# Tuning a minibinder against S-ribosylhomocysteine lyase

The starting design is a 63-residue minibinder that lays its second and third helices across several strands and a nearby helix of its target, S-ribosylhomocysteine lyase from Clostridia.

Target sequence: MELQKIHSFTIDHSVHGPEFYLSGEKNGIFTYDLRFKWPNKGDYLDVAAMHTIEHLFATVIRNSPIKEQVVYFGPMGCCTGFYLLLQGITKDQAKEATVKAFEDCLKIDEVPGAGENECGNYKLHNLPLAKKEIEAYLEVLKSK

Starting binder: YREFILQYLPDADEEYIDGVEDFLTEVMAQAEEAGFSPERQQRIMQGVVELARDKYEAWKARQ

Predicted starting complex, target first:
């Protein structure tokens, strides 16, 4: 098996389990890996659940007290987590805001922008599974 | 964005450059949607490409 060269900027080669990990810092931009699953273990986020988590968290974080610090939020290509790019905030503040945002995601009963008229592909969501994954990740964040 | 990326990553393989271009496109789309000023968007673009260079060089160093 050929060693996979990095096919995208976002593929993480570090062997880290689920955690809130600072993977890069340059010019005031901090890249946080919101790792839900161990990489390279064959355990991936279900695609519909991942898409749902993306919509929930993006909605919550972009309407949070740190909204001006949010540069980017999006899924990892390897389907084990998400990238969160922030400016002007410490790691401790970022982790606190992330925990709060995921807790708020659990209170949402309807996927933002997932209607047929809004998304055009609402069949790619799975709110119950998304919430199960969020709950599991929150336990990781609170234990570390 | 490819021309700008190549200024920072002239020796990276094409697959890495393609990945950086895709990522940067998404980052800049979100920055524009967030209403960030053109000056802030420029700084974000530069910072992301420099992060990509740092990640590429770190990967290379582990080979």

Binder Val20, Phe23 and Leu51 gather around target Phe9, while binder Val27 meets target Tyr72. Binder Gln30 and Arg40 supply hydrogen bonds, and binder Asp54 forms a salt bridge with target Lys26.

All structures and outcomes here are computed predictions, untested by experiment. Each variant makes swaps in the working design, the best binder so far, and is compared with it.

## Glu15Asp/Leu51Lys

What follows from shortening an acid and replacing a leucine with lysine?

Result: Predicted affinity falls. Binder Leu51 lies against target Phe9 and Gly24 through Lys26, whereas binder Glu15 only grazes the target. The variant cannot be placed reliably, but partly burying a charge is a plausible cost.

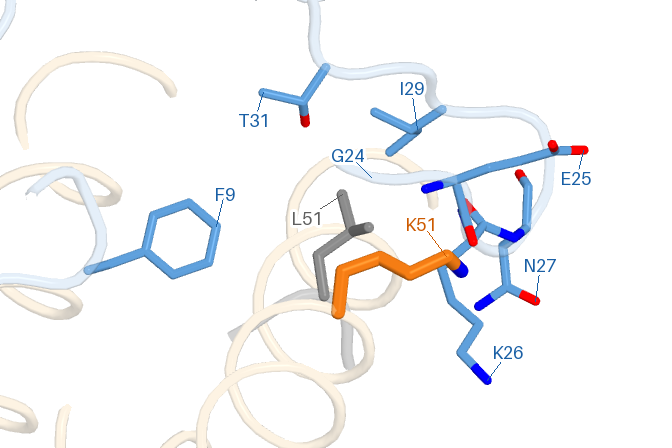
Leu51Lys overlaid on the earlier pose near target Phe9 and Lys26, with the old side chain gray, the new one orange and target residues blue. The close-ups each come from a single predicted structure, whose polar contacts are dashed; some don't hold up in repeat predictions, and the text doesn't count them.

## Glu26Phe/Ile44Leu

How does a new ring fare alongside a change in branching?

Result: The pair is predicted to weaken binding greatly, leaving no dependable pose. Binder Ile44 fits against target Ile29 and Val71, where shape may matter as much as hydrophobicity. The ring replacing binder Glu26, near target Tyr72, could also be responsible.

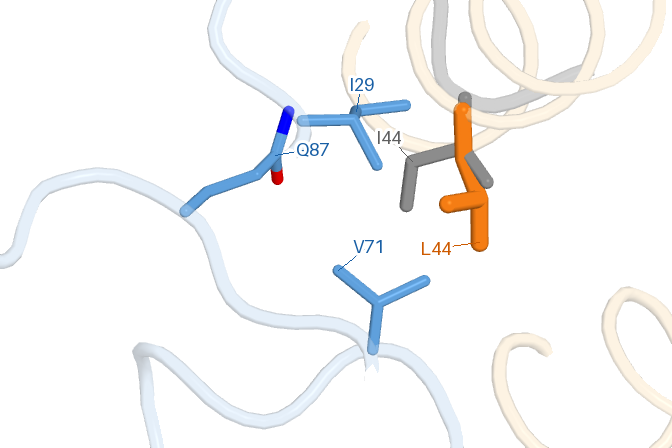
Ile44Leu overlaid on the earlier pose beside target Ile29 and Val71.

## Val20Tyr/Ile44Phe

What if two aliphatic side chains become aromatic?

Result: The modelled interaction gets much weaker. Binder Val20 already touches target Phe9, and binder Ile44 meets target Ile29 and Val71. Larger rings may crowd these sites, though the variant's placement is uncertain.

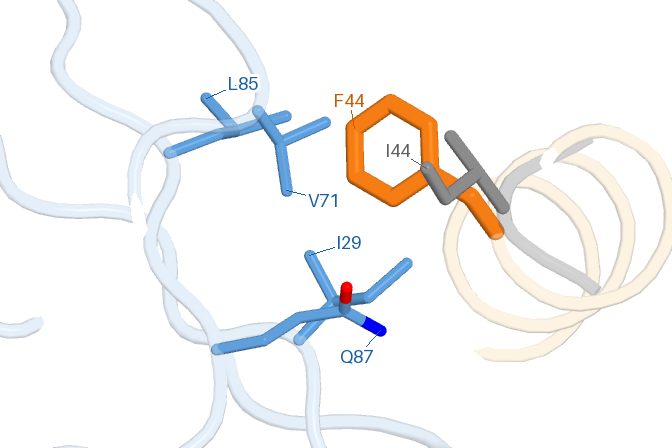
Ile44Phe overlaid on the earlier pose near target Ile29, Val71 and Leu85.

## Phe23Arg/Val48Ala/Glu50Asp

What happens when arginine replaces a ring and two other side chains shrink?

Result: Predicted binding is sharply reduced, and no clear pose emerges. Binder Phe23 sits among target Phe9, Thr10, Tyr72 and Leu85, a largely hydrophobic setting that probably resists a charge. The other swaps may add to the loss.

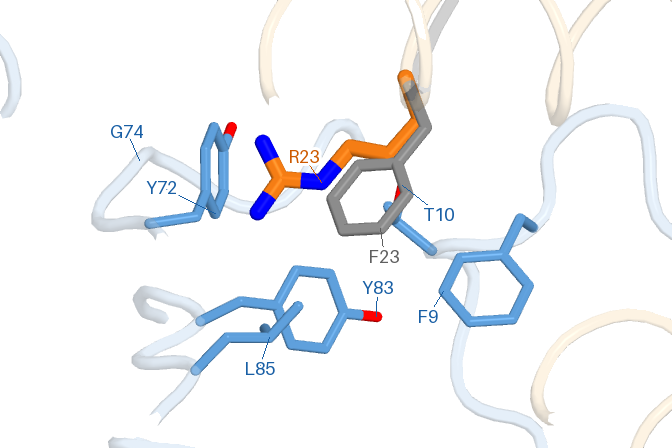
Phe23Arg overlaid on the earlier pose among target Phe9, Tyr72 and Leu85.

## Phe23Tyr/Lys55Ala

What does adding a hydroxyl to that ring, while trimming a lysine, do?

Result: It is predicted to diminish binding. The hydroxyl may lack a partner, and alanine probably cannot reach target Phe9 as binder Lys55 does. Without a trustworthy pose, both remain inferences.

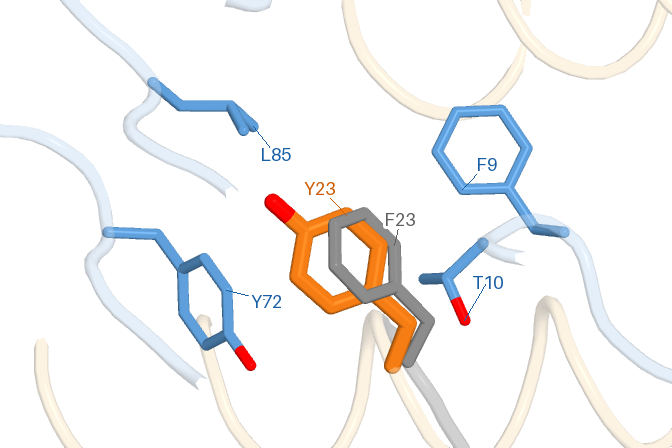
Phe23Tyr overlaid on the earlier pose beside target Phe9, Thr10, Tyr72 and Leu85.

## Asp13Glu/Gly19Ala/Val20Thr

How do three small changes in and before helix 2 play out?

Result: Predicted affinity rises, and this becomes the working design. Binder Ala19 gains contact with target His7, although binder Glu13 and Thr20 hold no steady contact and binder Ala52 leaves target Phe9. Alanine may help by adding surface and steadying the helix, but its effect is not isolated.

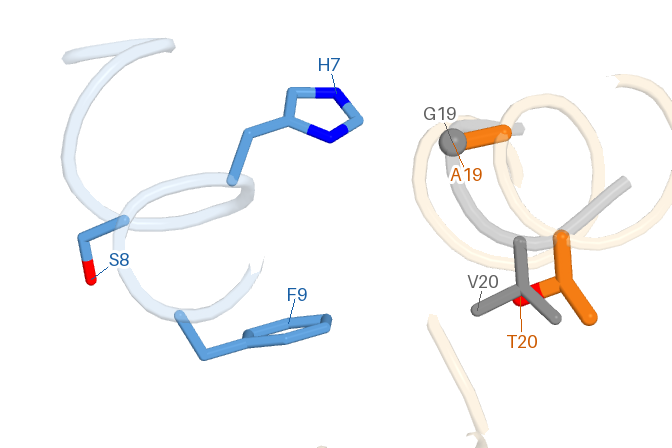
Gly19Ala/Val20Thr beside target His7, Ser8 and Phe9.

## Phe23Val/Glu26Ser

What comes of shrinking two side chains facing target Tyr72?

Result: The modelled interaction gets weaker. Binder Val23 touches target Phe9 in place of the ring's contacts with target Tyr72 and Leu85. Serine also loses the hydrogen bond that binder Glu26 now makes to target Tyr72, so both replacements seem too short.

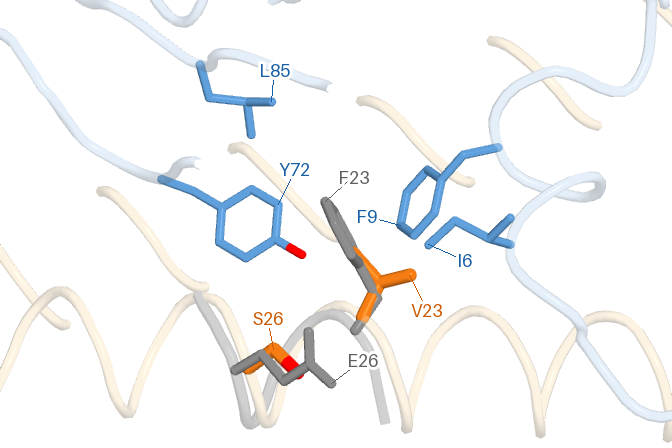
Phe23Val/Glu26Ser near target Phe9, Tyr72 and Leu85.

## Glu50Arg/Lys55Tyr

How does helix 3 take a charge reversal and a new ring?

Result: Predicted affinity falls steeply. Binder Glu50 rests against target Lys26, which could repel arginine, and tyrosine may not fit where binder Lys55 meets target Phe9. The variant's position is too uncertain to tell.

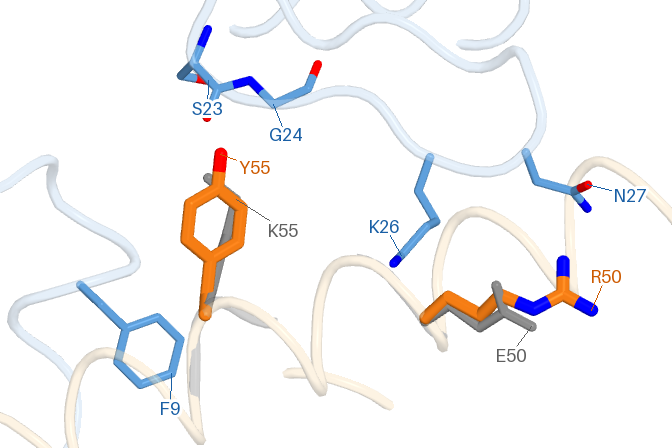
Glu50Arg/Lys55Tyr overlaid on the earlier pose near target Phe9 and Lys26.

## Val27Ser/Phe36Trp

What if a valine turns polar while a loop ring grows?

Result: These swaps are predicted to weaken binding severely, with no settled pose. Serine probably gives up binder Val27's hydrophobic contact with target Tyr72, while tryptophan may be too bulky where binder Phe36 meets target Val70.

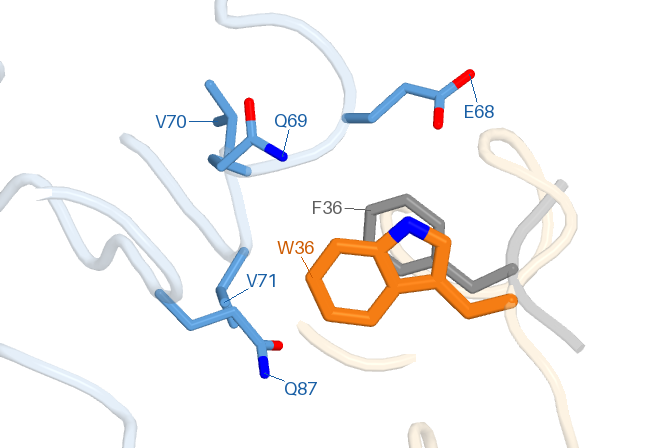
Phe36Trp near target Gln69, Val70 and Val71.

## Glu26Arg/Leu51Tyr

What is the effect of trading an acid for arginine and a leucine for tyrosine?

Result: Predicted binding is improved, and both swaps carry forward. Binder Arg26 lies against target Tyr72, replacing a hydrogen bond. Binder Tyr51 keeps leucine's contact with target Gly24, exchanges target Glu25, Lys26 and Ile29 for Phe9, Ser23 and Thr31, and hydrogen-bonds to that serine. A ring with a polar tip seems suited to this mixed surface, though either swap may contribute. Elsewhere, binder Phe23 gains target Tyr83 and binder Val27 gains target Leu85.

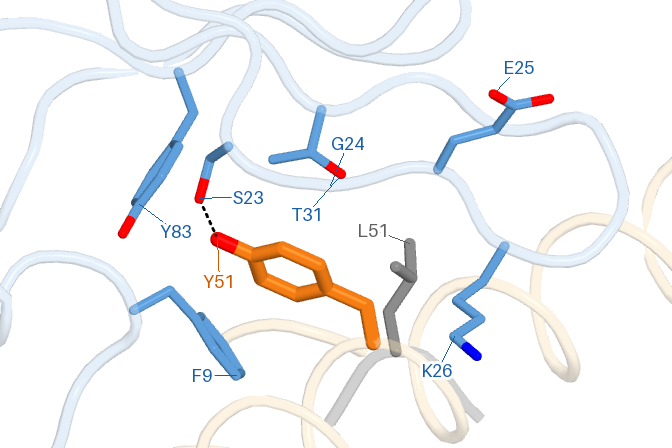
Leu51Tyr among target Phe9, Ser23, Gly24 and Thr31.

## Val48Ser/Arg62Glu

What happens when two lightly engaged positions change?

Result: The modelled interaction gets far weaker and its geometry becomes uncertain. Binder Val48 only brushes target Leu85, as binder Arg62 does target Asp12, so contacts explain little. Poorer binder folding or repulsion between acids is possible.

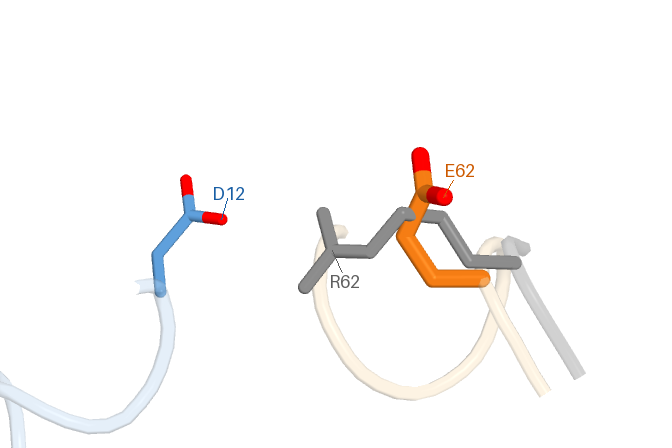
Binder Arg62Glu overlaid on the earlier pose beside target Asp12.

## Arg40Met/Glu50Phe

How do hydrophobic replacements for two charged residues fare?

Result: They are predicted to diminish binding greatly. Binder Arg40 hydrogen-bonds to target Gln87 and the backbone of target Glu68, a role methionine cannot fill. Phenylalanine also removes an acid beside target Lys26. No reliable pose distinguishes these possible causes.

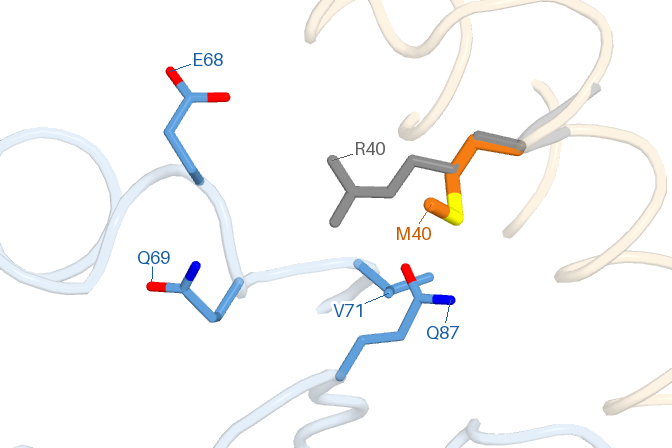
Arg40Met overlaid on the earlier pose near target Glu68 and Gln87.

## Val27Lys/Asp54Gln

What follows from adding a charge to helix 2 and removing one from helix 3?

Result: Predicted affinity falls sharply, leaving the placement unresolved. Lysine may bury its charge where binder Val27 meets target Tyr72 and Leu85, and glutamine cannot keep binder Asp54's salt bridge to target Lys26.

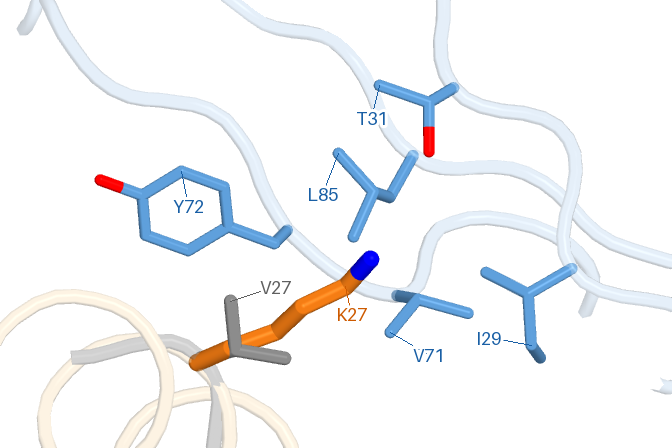
Val27Lys overlaid on the earlier pose near target Tyr72 and Leu85.

## Gln30Glu/Arg43His

What if an amide becomes an acid and an arginine becomes histidine?

Result: Predicted binding is greatly reduced, without a credible pose. Binder Gln30 hydrogen-bonds to target Arg62 and the backbone of target Phe73. Glutamate could attract the arginine but cannot donate a hydrogen bond, which may matter more. Binder Arg43 bonds to target Asn27 through its own backbone, making histidine's role unclear.

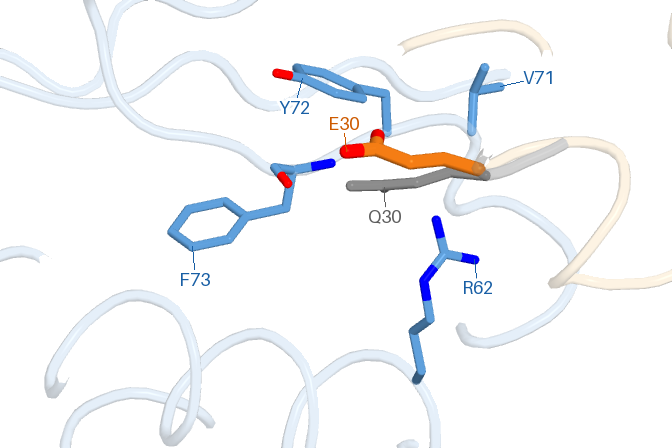
Gln30Glu overlaid on the earlier pose beside target Arg62, Tyr72 and Phe73.

## Thr20Val/Asp54Ser

What does restoring a valine while replacing an aspartate do?

Result: Predicted binding is essentially unchanged, and the working design stays. Either residue at binder position 20 only skims target Phe9. Binder Ser54 loses the salt bridge to target Lys26, suggesting that the bridge is dispensable and that Val27Lys drove the earlier loss when paired with Asp54Gln.

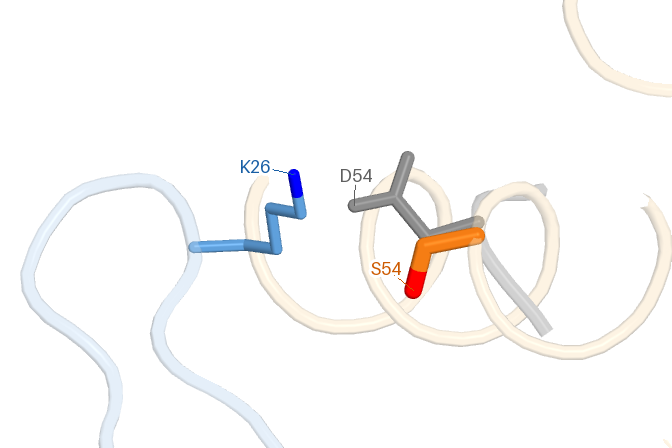
Asp54Ser beside target Lys26.

## Glu39Ala/Ala52Trp

How does trimming an acid combine with enlarging an alanine?

Result: The pair is predicted to boost binding and joins the working design. Binder position 39 has no steady target contact before or after. Binder Ala52, by now back against target Phe9, gives way to a tryptophan reaching target His7 and Tyr83, perhaps filling space between them.

The pose also shifts. Binder Asp18 and Ala19 meet target Leu3, binder Phe23 and Tyr51 leave target Phe9, and binder Arg53 approaches the like charge of target Lys26.

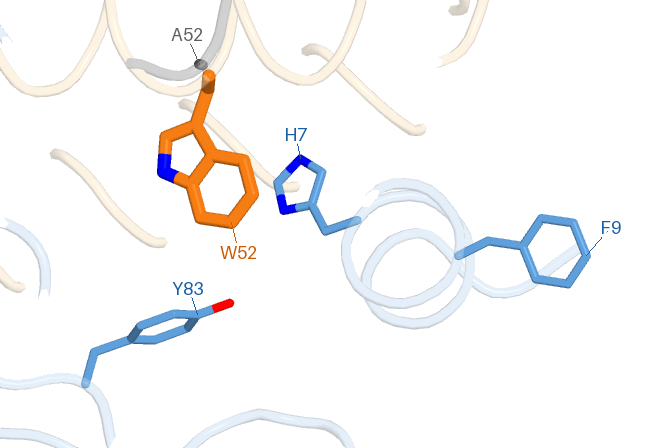
Ala52Trp among target His7, Phe9 and Tyr83.

## Ala19Thr/Arg43Gly/Glu50Pro

What happens when threonine, glycine and proline enter the helices?

Result: The modelled interaction gets weaker. Binder Thr19 loses alanine's contacts with target Leu3 and His7, and neighbouring contacts loosen too. Binder Gly43 and Pro50 retain the contacts at their positions, but both may destabilize helix 3.

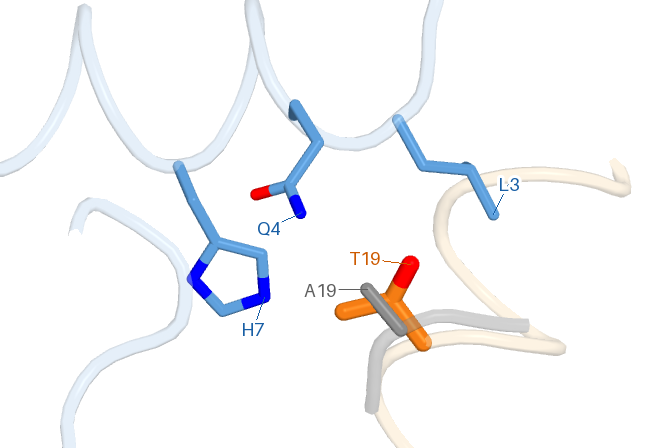
Ala19Thr near target Leu3, Gln4 and His7.

## Phe23Leu/Arg43Ala

What comes of exchanging a ring for leucine and an arginine for alanine?

Result: Predicted affinity falls a long way. Binder Leu23 keeps target Tyr72 but loses target Tyr83 and Leu85, and helix 2 sheds contacts with target Leu3 and His7. Binder Ala43 preserves the backbone hydrogen bond, so the missing ring is the likelier cause.

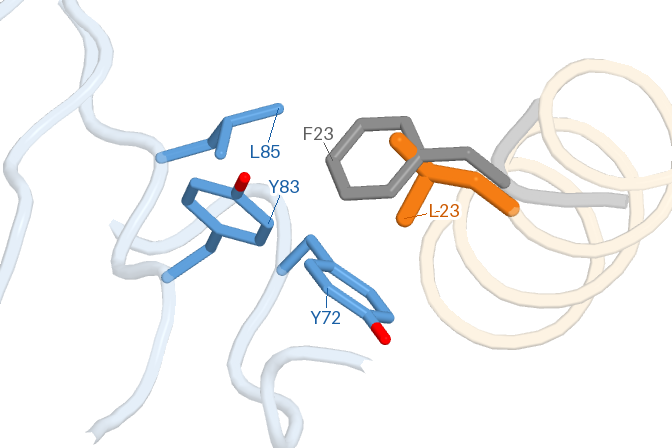
Phe23Leu beside target Tyr72, Tyr83 and Leu85.

## Asp11Lys/Met45Lys/Trp52Ala

What if two lysines arrive as the tryptophan reverts?

Result: Predicted binding is about the same, so the working design is retained. Neither lysine steadily touches the target. Binder Ala52 returns to target Phe9, the contacts with target Leu3 vanish, and binder Tyr16 gains target Ile11. Binder Arg53 also leaves target Lys26, which may offset the losses. Tryptophan thus appears optional in this setting.

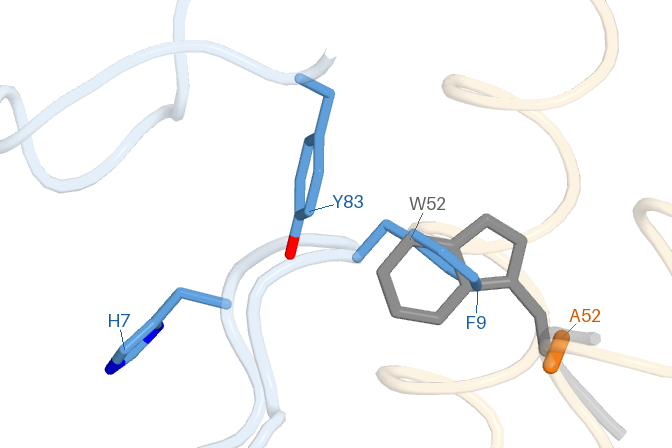
Trp52Ala among target His7, Phe9 and Tyr83.

## The final design

The best design carries Asp13Glu/Gly19Ala/Val20Thr, Glu26Arg/Leu51Tyr and Glu39Ala/Ala52Trp. Together these swaps are predicted to strengthen binding greatly over the start, and the interface is modelled with confidence.

Final binder: YREFILQYLPDAEEEYIDATEDFLTRVMAQAEEAGFSPARQQRIMQGVVEYWRDKYEAWKARQ

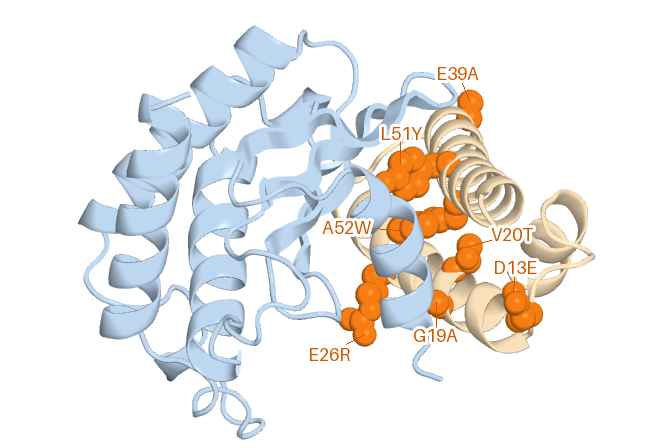
The whole final complex, with the target pale blue, the binder pale orange and side chains that differ from the start as orange spheres.

## What this target wants

The predictions favor a closely fitted hydrophobic centre on the target's strands. That means phenylalanine at binder position 23 against target Tyr72, Tyr83 and Leu85, a compact valine at binder position 27, and isoleucine at binder position 44 against target Ile29 and Val71.

Around it, they favor hydrogen-bonding side chains: binder Gln30 for target Arg62 and the Phe73 backbone, binder Arg40 for target Gln87 and the Glu68 backbone, and binder Tyr51 for target Ser23. A small alanine at binder position 19 suits target Leu3 and His7, and binder Arg26 suits target Tyr72. Binder Trp52 and the binder Asp54 salt bridge look more negotiable.

The predictions argue against charge, polarity or altered shape in the hydrophobic centre, against removing hydrogen-bond donors at binder positions 30 and 40, and against glycine or proline in helix 3. Because every variant combines swaps, each single-position preference remains an inference.